Minibinder design against an Hpt domain-containing protein

The target is an Hpt domain-containing protein from a Calditrichota bacterium.

Target sequence: MKNDVLNEAELRERLDNDMTLLAELAAIFREDYPPLLAKIGNAIARRDGPALQESAHTLKGAVANFYAPLAVAAAGKLEYSGKISDFSSAGEDYARLQSCIEQVQIALARLLAE

Starting binder: MSEREELERKIEEVERILERIRDRISDRQFEMAMAVLEIARREGRTINFIGLILGAFEAESEAELEEFFEP

Modelled complex:
Amino acid sequence: MKNDVLNEAELRERLDNDMTLLAELAAIFREDYPPLLAKIGNAIARRDGPALQESAHTLKGAVANFYAPLAVAAAGKLEYSGKISDFSSAGEDYARLQSCIEQVQIALARLLAE
Amino acid sequence: MSEREELERKIEEVERILERIRDRISDRQFEMAMAVLEIARREGRTINFIGLILGAFEAESEAELEEFFEP
Repeated sequence: MKNDVLNEAELRERLDNDMTLLAELAAIFREDYPPLLAKIGNAIARRDGPALQESAHTLKGAVANFYAPLAVAAAGKLEYSGKISDFSSAGEDYARLQSCIEQVQIALARLLAE
Repeated sequence: MSEREELERKIEEVERILERIRDRISDRQFEMAMAVLEIARREGRTINFIGLILGAFEAESEAELEEFFEP
């Protein structure tokens, strides 16, 4: 469960235990993800499948960088919804994605405080 | 007006990060990353900065510069 939010062991190994680098990457992510979430929300509101697919794909890659499988799955769900233009659960899926991103941010903050 | 200044700020931050970790990455990977940043600066294009930094730790790769640019 904890590893499903963010796999600390894999992240530390990828970064060679450089906690300064982790903090730097987390800061960049904190700047980058809010516009991506806004693009996803706008694509859902307009029912724009290609825009949803593209923006969700980009966010999926961003959260994958932190070994965050729940966030990756949540972004992937919306990416697929965009691909097939199926918005039937998009509102719920967007709320889930936002929750998963919040959990990643909490996990990163806790890890950096240690 | 501030978009270009914000891009320059991000590029300079990433350059400092790459310089700090230079002794842990190959010369080829460092040169590739710096080349991508110069293209982004010249063209005024934002890029996947996190992916660029993490990619610098990969073993010898055939990665192309375009992989880091948003479509």

All structures and binding outcomes here come from computed models of the complex, not from measurements.

Q: With R to L at position 9 and F to S at position 57, is the binder predicted to hold the target more tightly than the starting design?

A: No, less tightly, so the starting design remains the current lead. Position 9 loses its salt bridge to target E31. F57 rests against target L21, whereas the small serine only grazes target R14. Either loss could be responsible.

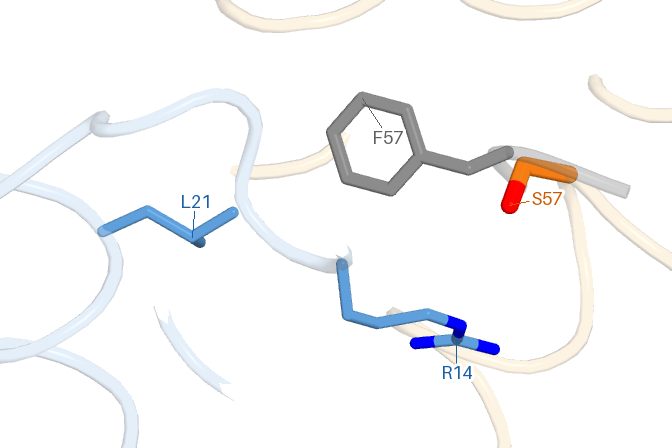
F to S at position 57 near target R14 and L21, with the old side chain gray, the new one orange and target residues blue. Throughout, dashed lines are the polar contacts of just the one model drawn; the description keeps to bonds found in a majority of the models.

Q: How do L to Q at position 54 and F to D at position 57 affect the modelled bound state?

A: It is destabilised, and both are dropped. Q54 hydrogen-bonds to target R14 and N65, but D57 loses the contact with target L21. The new polar bonds may not repay the removal of two hydrophobic side chains.

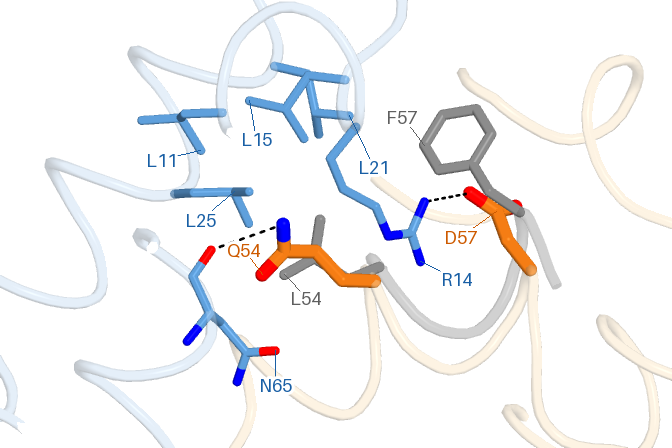
L to Q at position 54 and F to D at position 57, near target R14, L21, L25 and N65.

Q: Is the variant with R to H at position 20 predicted to bind worse than the current lead?

A: Yes, it is worse, so R20 stays. Arginine forms salt bridges with target D18 and E24. The shorter, mostly neutral histidine hydrogen-bonds to D18 but makes neither bridge, which probably explains the decline.

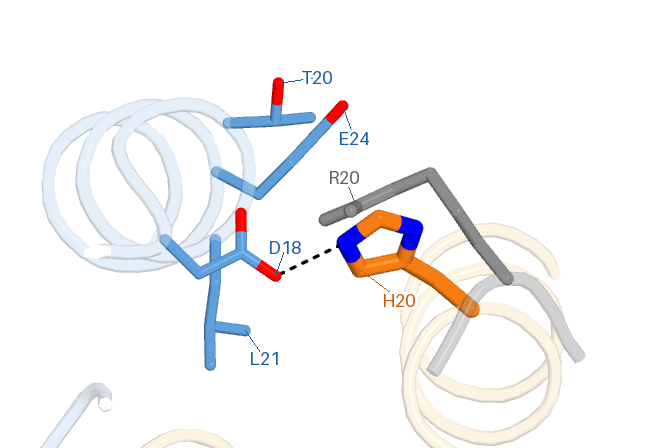
R to H at position 20, near target D18, T20 and E24.

Q: Do I to V at position 50 and E to I at position 70 cost any predicted binding?

A: No, they gain binding, and this variant becomes the current lead. V50 still nestles against target L25, I28, N65 and F66, though no longer F29. Position 70 only brushes target T58 before and after, while binder R24 gains a hydrogen bond to the backbone of target L15. Neither mutation can be credited alone.

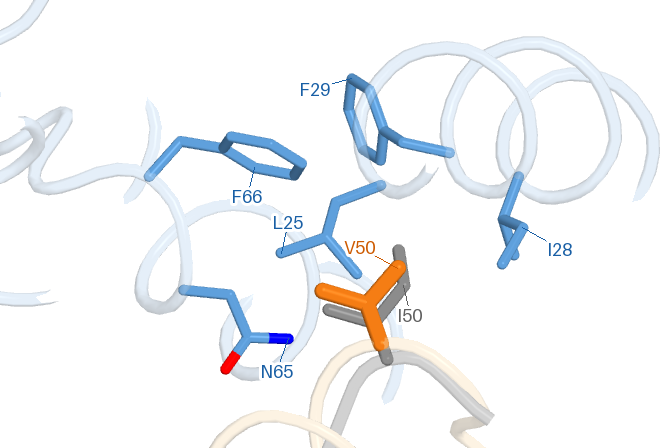
I to V at position 50, near target L25, I28, F29, N65 and F66.

Q: With K to E at position 10 and R to L at position 20, is binding expected to be tighter?

A: No, it is far weaker, and both are discarded. Salt bridges to target D32, D18 and E24 vanish from these positions, and E10 puts negative charge beside target E31 and D32. A new bridge from binder R16 to target E24 apparently cannot compensate.

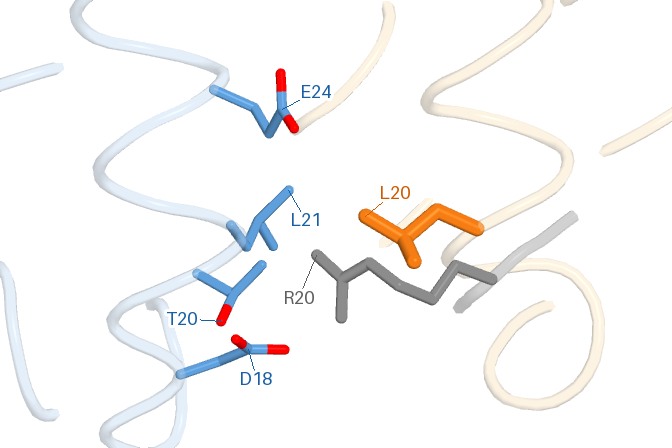
R to L at position 20, near target D18, T20 and E24.

Q: What does N to D at position 48 do to the computed bound state?

A: It is essentially unaltered, so the current lead keeps N48. Either side chain at this loop position hydrogen-bonds to target N65.

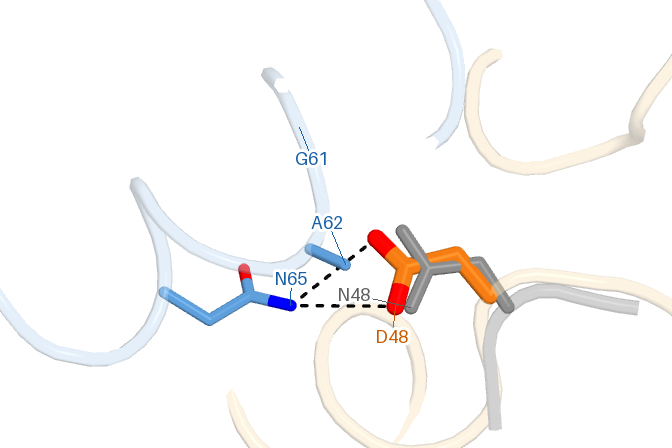
N to D at position 48, near target G61, A62 and N65.

Q: Does R to Y at position 24 make predicted binding worse?

A: Yes, and R24 is retained. Arginine pairs with target D18 and hydrogen-bonds to the backbone of target L15, while uncharged tyrosine merely skims D18. Those losses seem to outweigh a new contact between binder F57 and target L15.

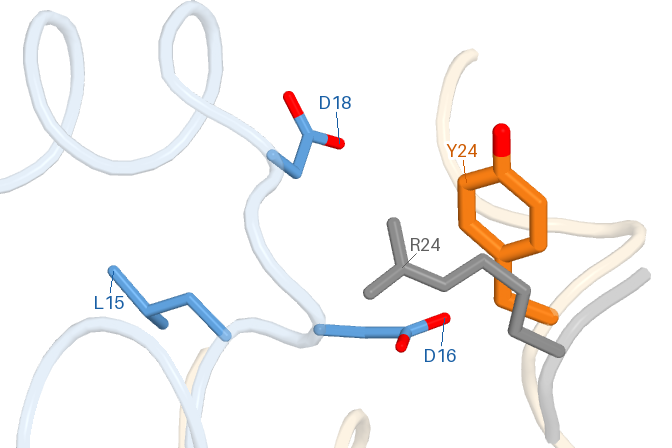
R to Y at position 24, near target L15, D16 and D18.

Q: Is there a predicted binding cost to V to L at position 14?

A: Yes, a large one, so V14 stays. Both residues, on the binder's first helix, scarcely reach target I28, and the contacts do not explain the loss.

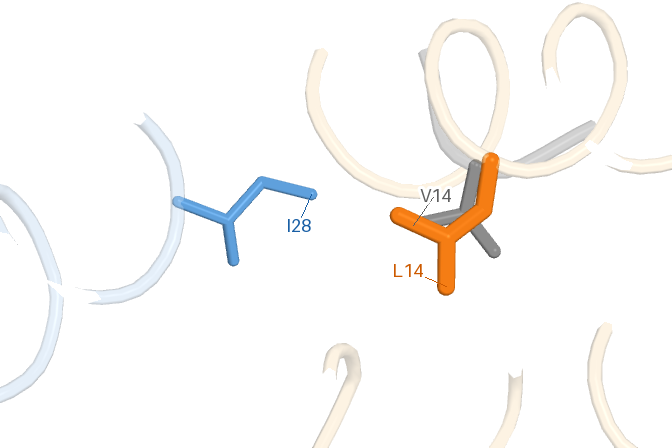
V to L at position 14, near target I28.

Q: Is the variant with F to W at position 49 predicted to bind more tightly than the current lead?

A: Yes, more tightly, and it takes over as the current lead. F49, on the third helix, only grazes target I28 and D32. The larger tryptophan settles against I28, plausibly covering more hydrophobic surface. Binder K10 also gains a salt bridge to target E31.

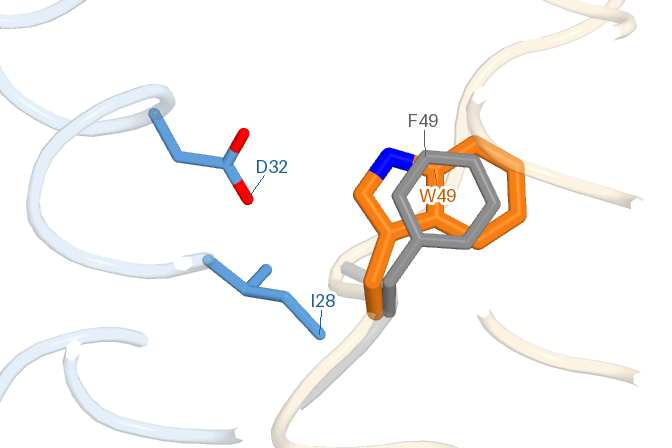
F to W at position 49, near target I28 and D32.

Q: How does the modelled complex respond to E to M at position 13 and E to Q at position 58?

A: It is destabilised, and neither is kept. M13 removes a like charge near target E31 and leans on target I28, but Q58 reduces a salt bridge with target R14 to simple contact. The lost bridge may dominate, although the two effects are not separated.

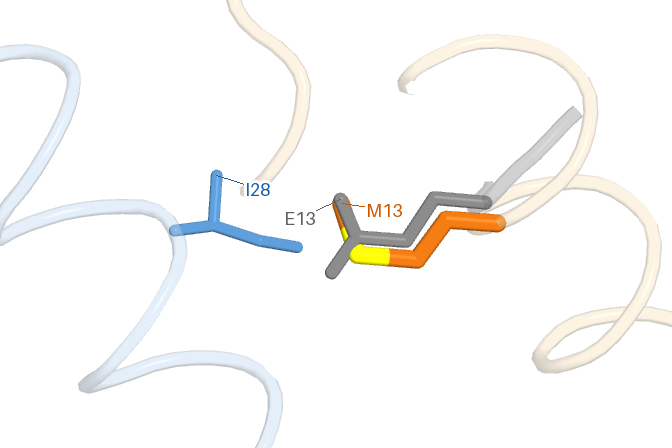
E to M at position 13, near target I28.

Q: Is the variant with V to S at position 50 expected to be a worse binder?

A: Yes, far worse, so V50 remains. Valine fits against target L25, I28, N65 and F66, all of which serine hardly reaches. A small polar group probably leaves this largely hydrophobic patch poorly filled.

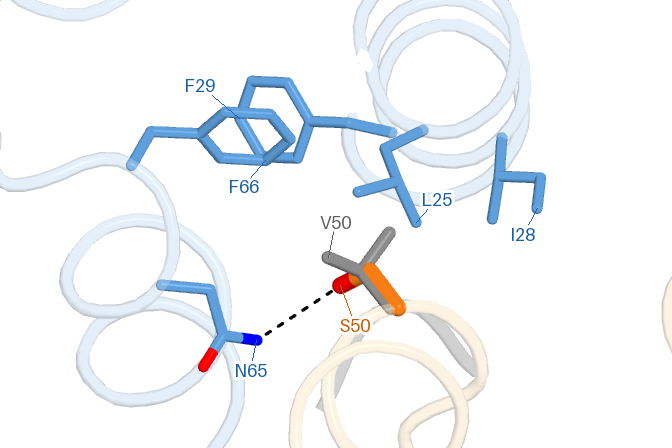
V to S at position 50, near target L25, I28, N65 and F66.

Q: Does I to K at position 17 sacrifice any predicted binding?

A: Yes, a great deal, and it is rejected. I17 lies against target E24, so lysine might seem to offer a salt bridge. However, the variant cannot be placed reliably on the target, leaving no new contacts to explain the result.

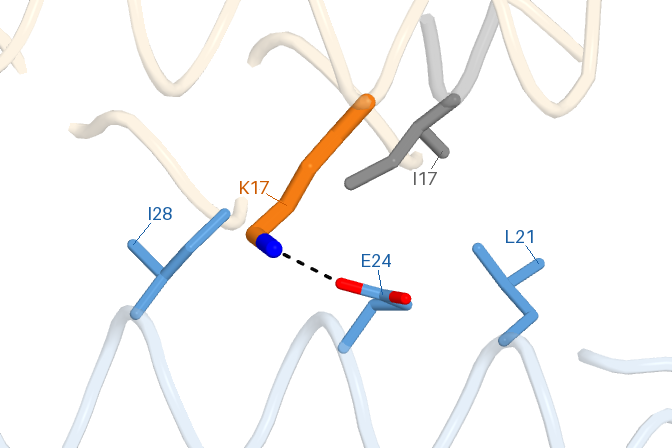
I to K at position 17, near target L21, E24 and I28.

Q: With W49 now present, does N to D at position 48 tighten predicted binding?

A: Yes, and D48 joins the current lead. The hydrogen bond to target N65 is present before and after, so the contacts leave the gain unexplained. The same mutation is about neutral beside F49, which suggests that its effect may depend on its neighbour.

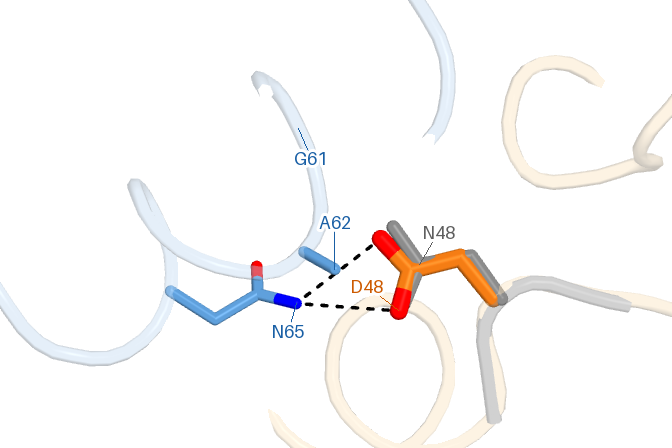
N to D at position 48, near target G61, A62 and N65.

Q: What is the impact of I to H at position 70 on the predicted bound state?

A: It is strongly destabilised, so I70 stays. In the current lead, I70 sits against target T58. Histidine finds no lasting contact, and binder P71 loses its contact with target E54, suggesting that isoleucine helps hold the binder's tail in place.

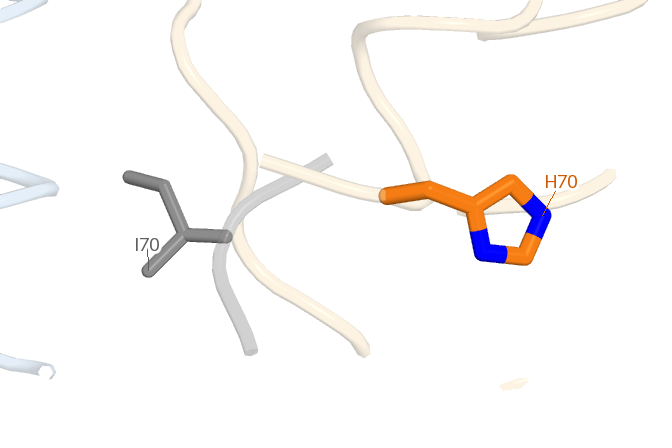
I to H at position 70, with the old binder laid onto the new pose and no target residue close enough to draw.

Q: With E to R at position 6 and L to D at position 54, is computed binding worse?

A: Yes, far worse, and both are dropped. E6 lies near the like charge of target E31, and L54 contacts target R14, L25 and N65. The variant has no dependable bound arrangement. Placing a charge against L25 is a plausible cause, but R6 cannot be ruled out.

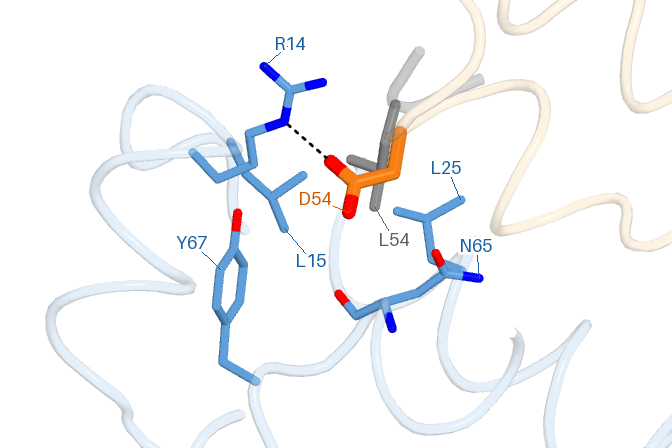
L to D at position 54, near target R14, L15, L25 and N65.

Q: Do R to A at position 9 and V to I at position 50 cost anything in predicted binding?

A: Yes, much is lost, and the current lead stands. Alanine gives up the salt bridge to target E31, while isoleucine regains contact with target F29. The missing bridge, the extra bulk or both could be responsible.

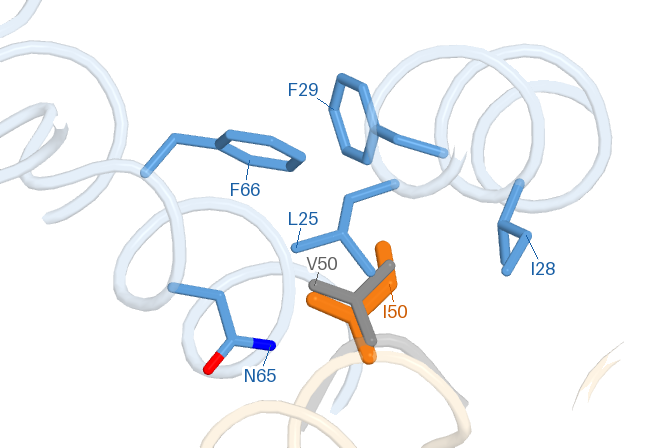
V to I at position 50, near target L25, I28, F29 and F66.

Q: Is the variant with G to K at position 55 expected to bind more tightly?

A: No, less tightly, so G55 stays. Both residues only brush target R14. Binder R24 trades its hydrogen bond to target L15 for a salt bridge to target D16, and binder F57 gains contact with target R14 and L15. These mixed shifts give no clear explanation.

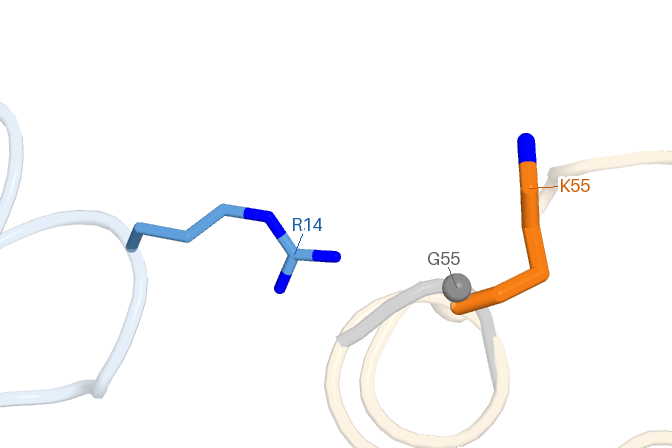
G to K at position 55, near target R14.

The best design carries N to D at position 48, F to W at position 49, I to V at position 50 and E to I at position 70. Its interface is modelled with confidence, and it is predicted to bind far better than the start.

Final binder: MSEREELERKIEEVERILERIRDRISDRQFEMAMAVLEIARREGRTIDWVGLILGAFEAESEAELEEFFIP

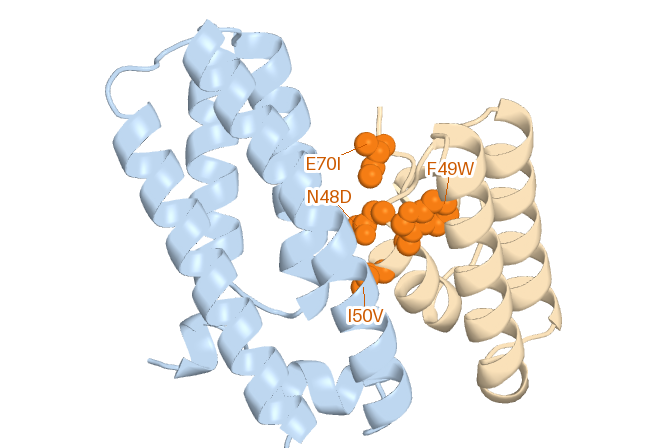
The final complex, with the target pale blue, the binder pale orange and side chains that differ from the start as orange spheres.

The predictions favor positive side chains at binder positions 9, 10, 20 and 24, where the first helix faces target E31, D32, E24 and D18. On the third helix they favor hydrophobic residues: tryptophan at 49 against target I28, compact valine at 50 among target L25, I28 and F66, and binder I53, L54 and F57 over target L25 and L21. Around this core, they favor binder D48 beside W49, binder E58 paired with target R14, and binder I70 against target T58.

They disfavor removing the salt-bridging charges, making the hydrophobic face or position 70 polar, enlarging binder V14 to leucine, and putting lysine at 17 or 55. The evidence for positions 9, 10, 54, 57 and 58 is less direct because it comes from paired mutations, and that for position 53 rests on contacts alone.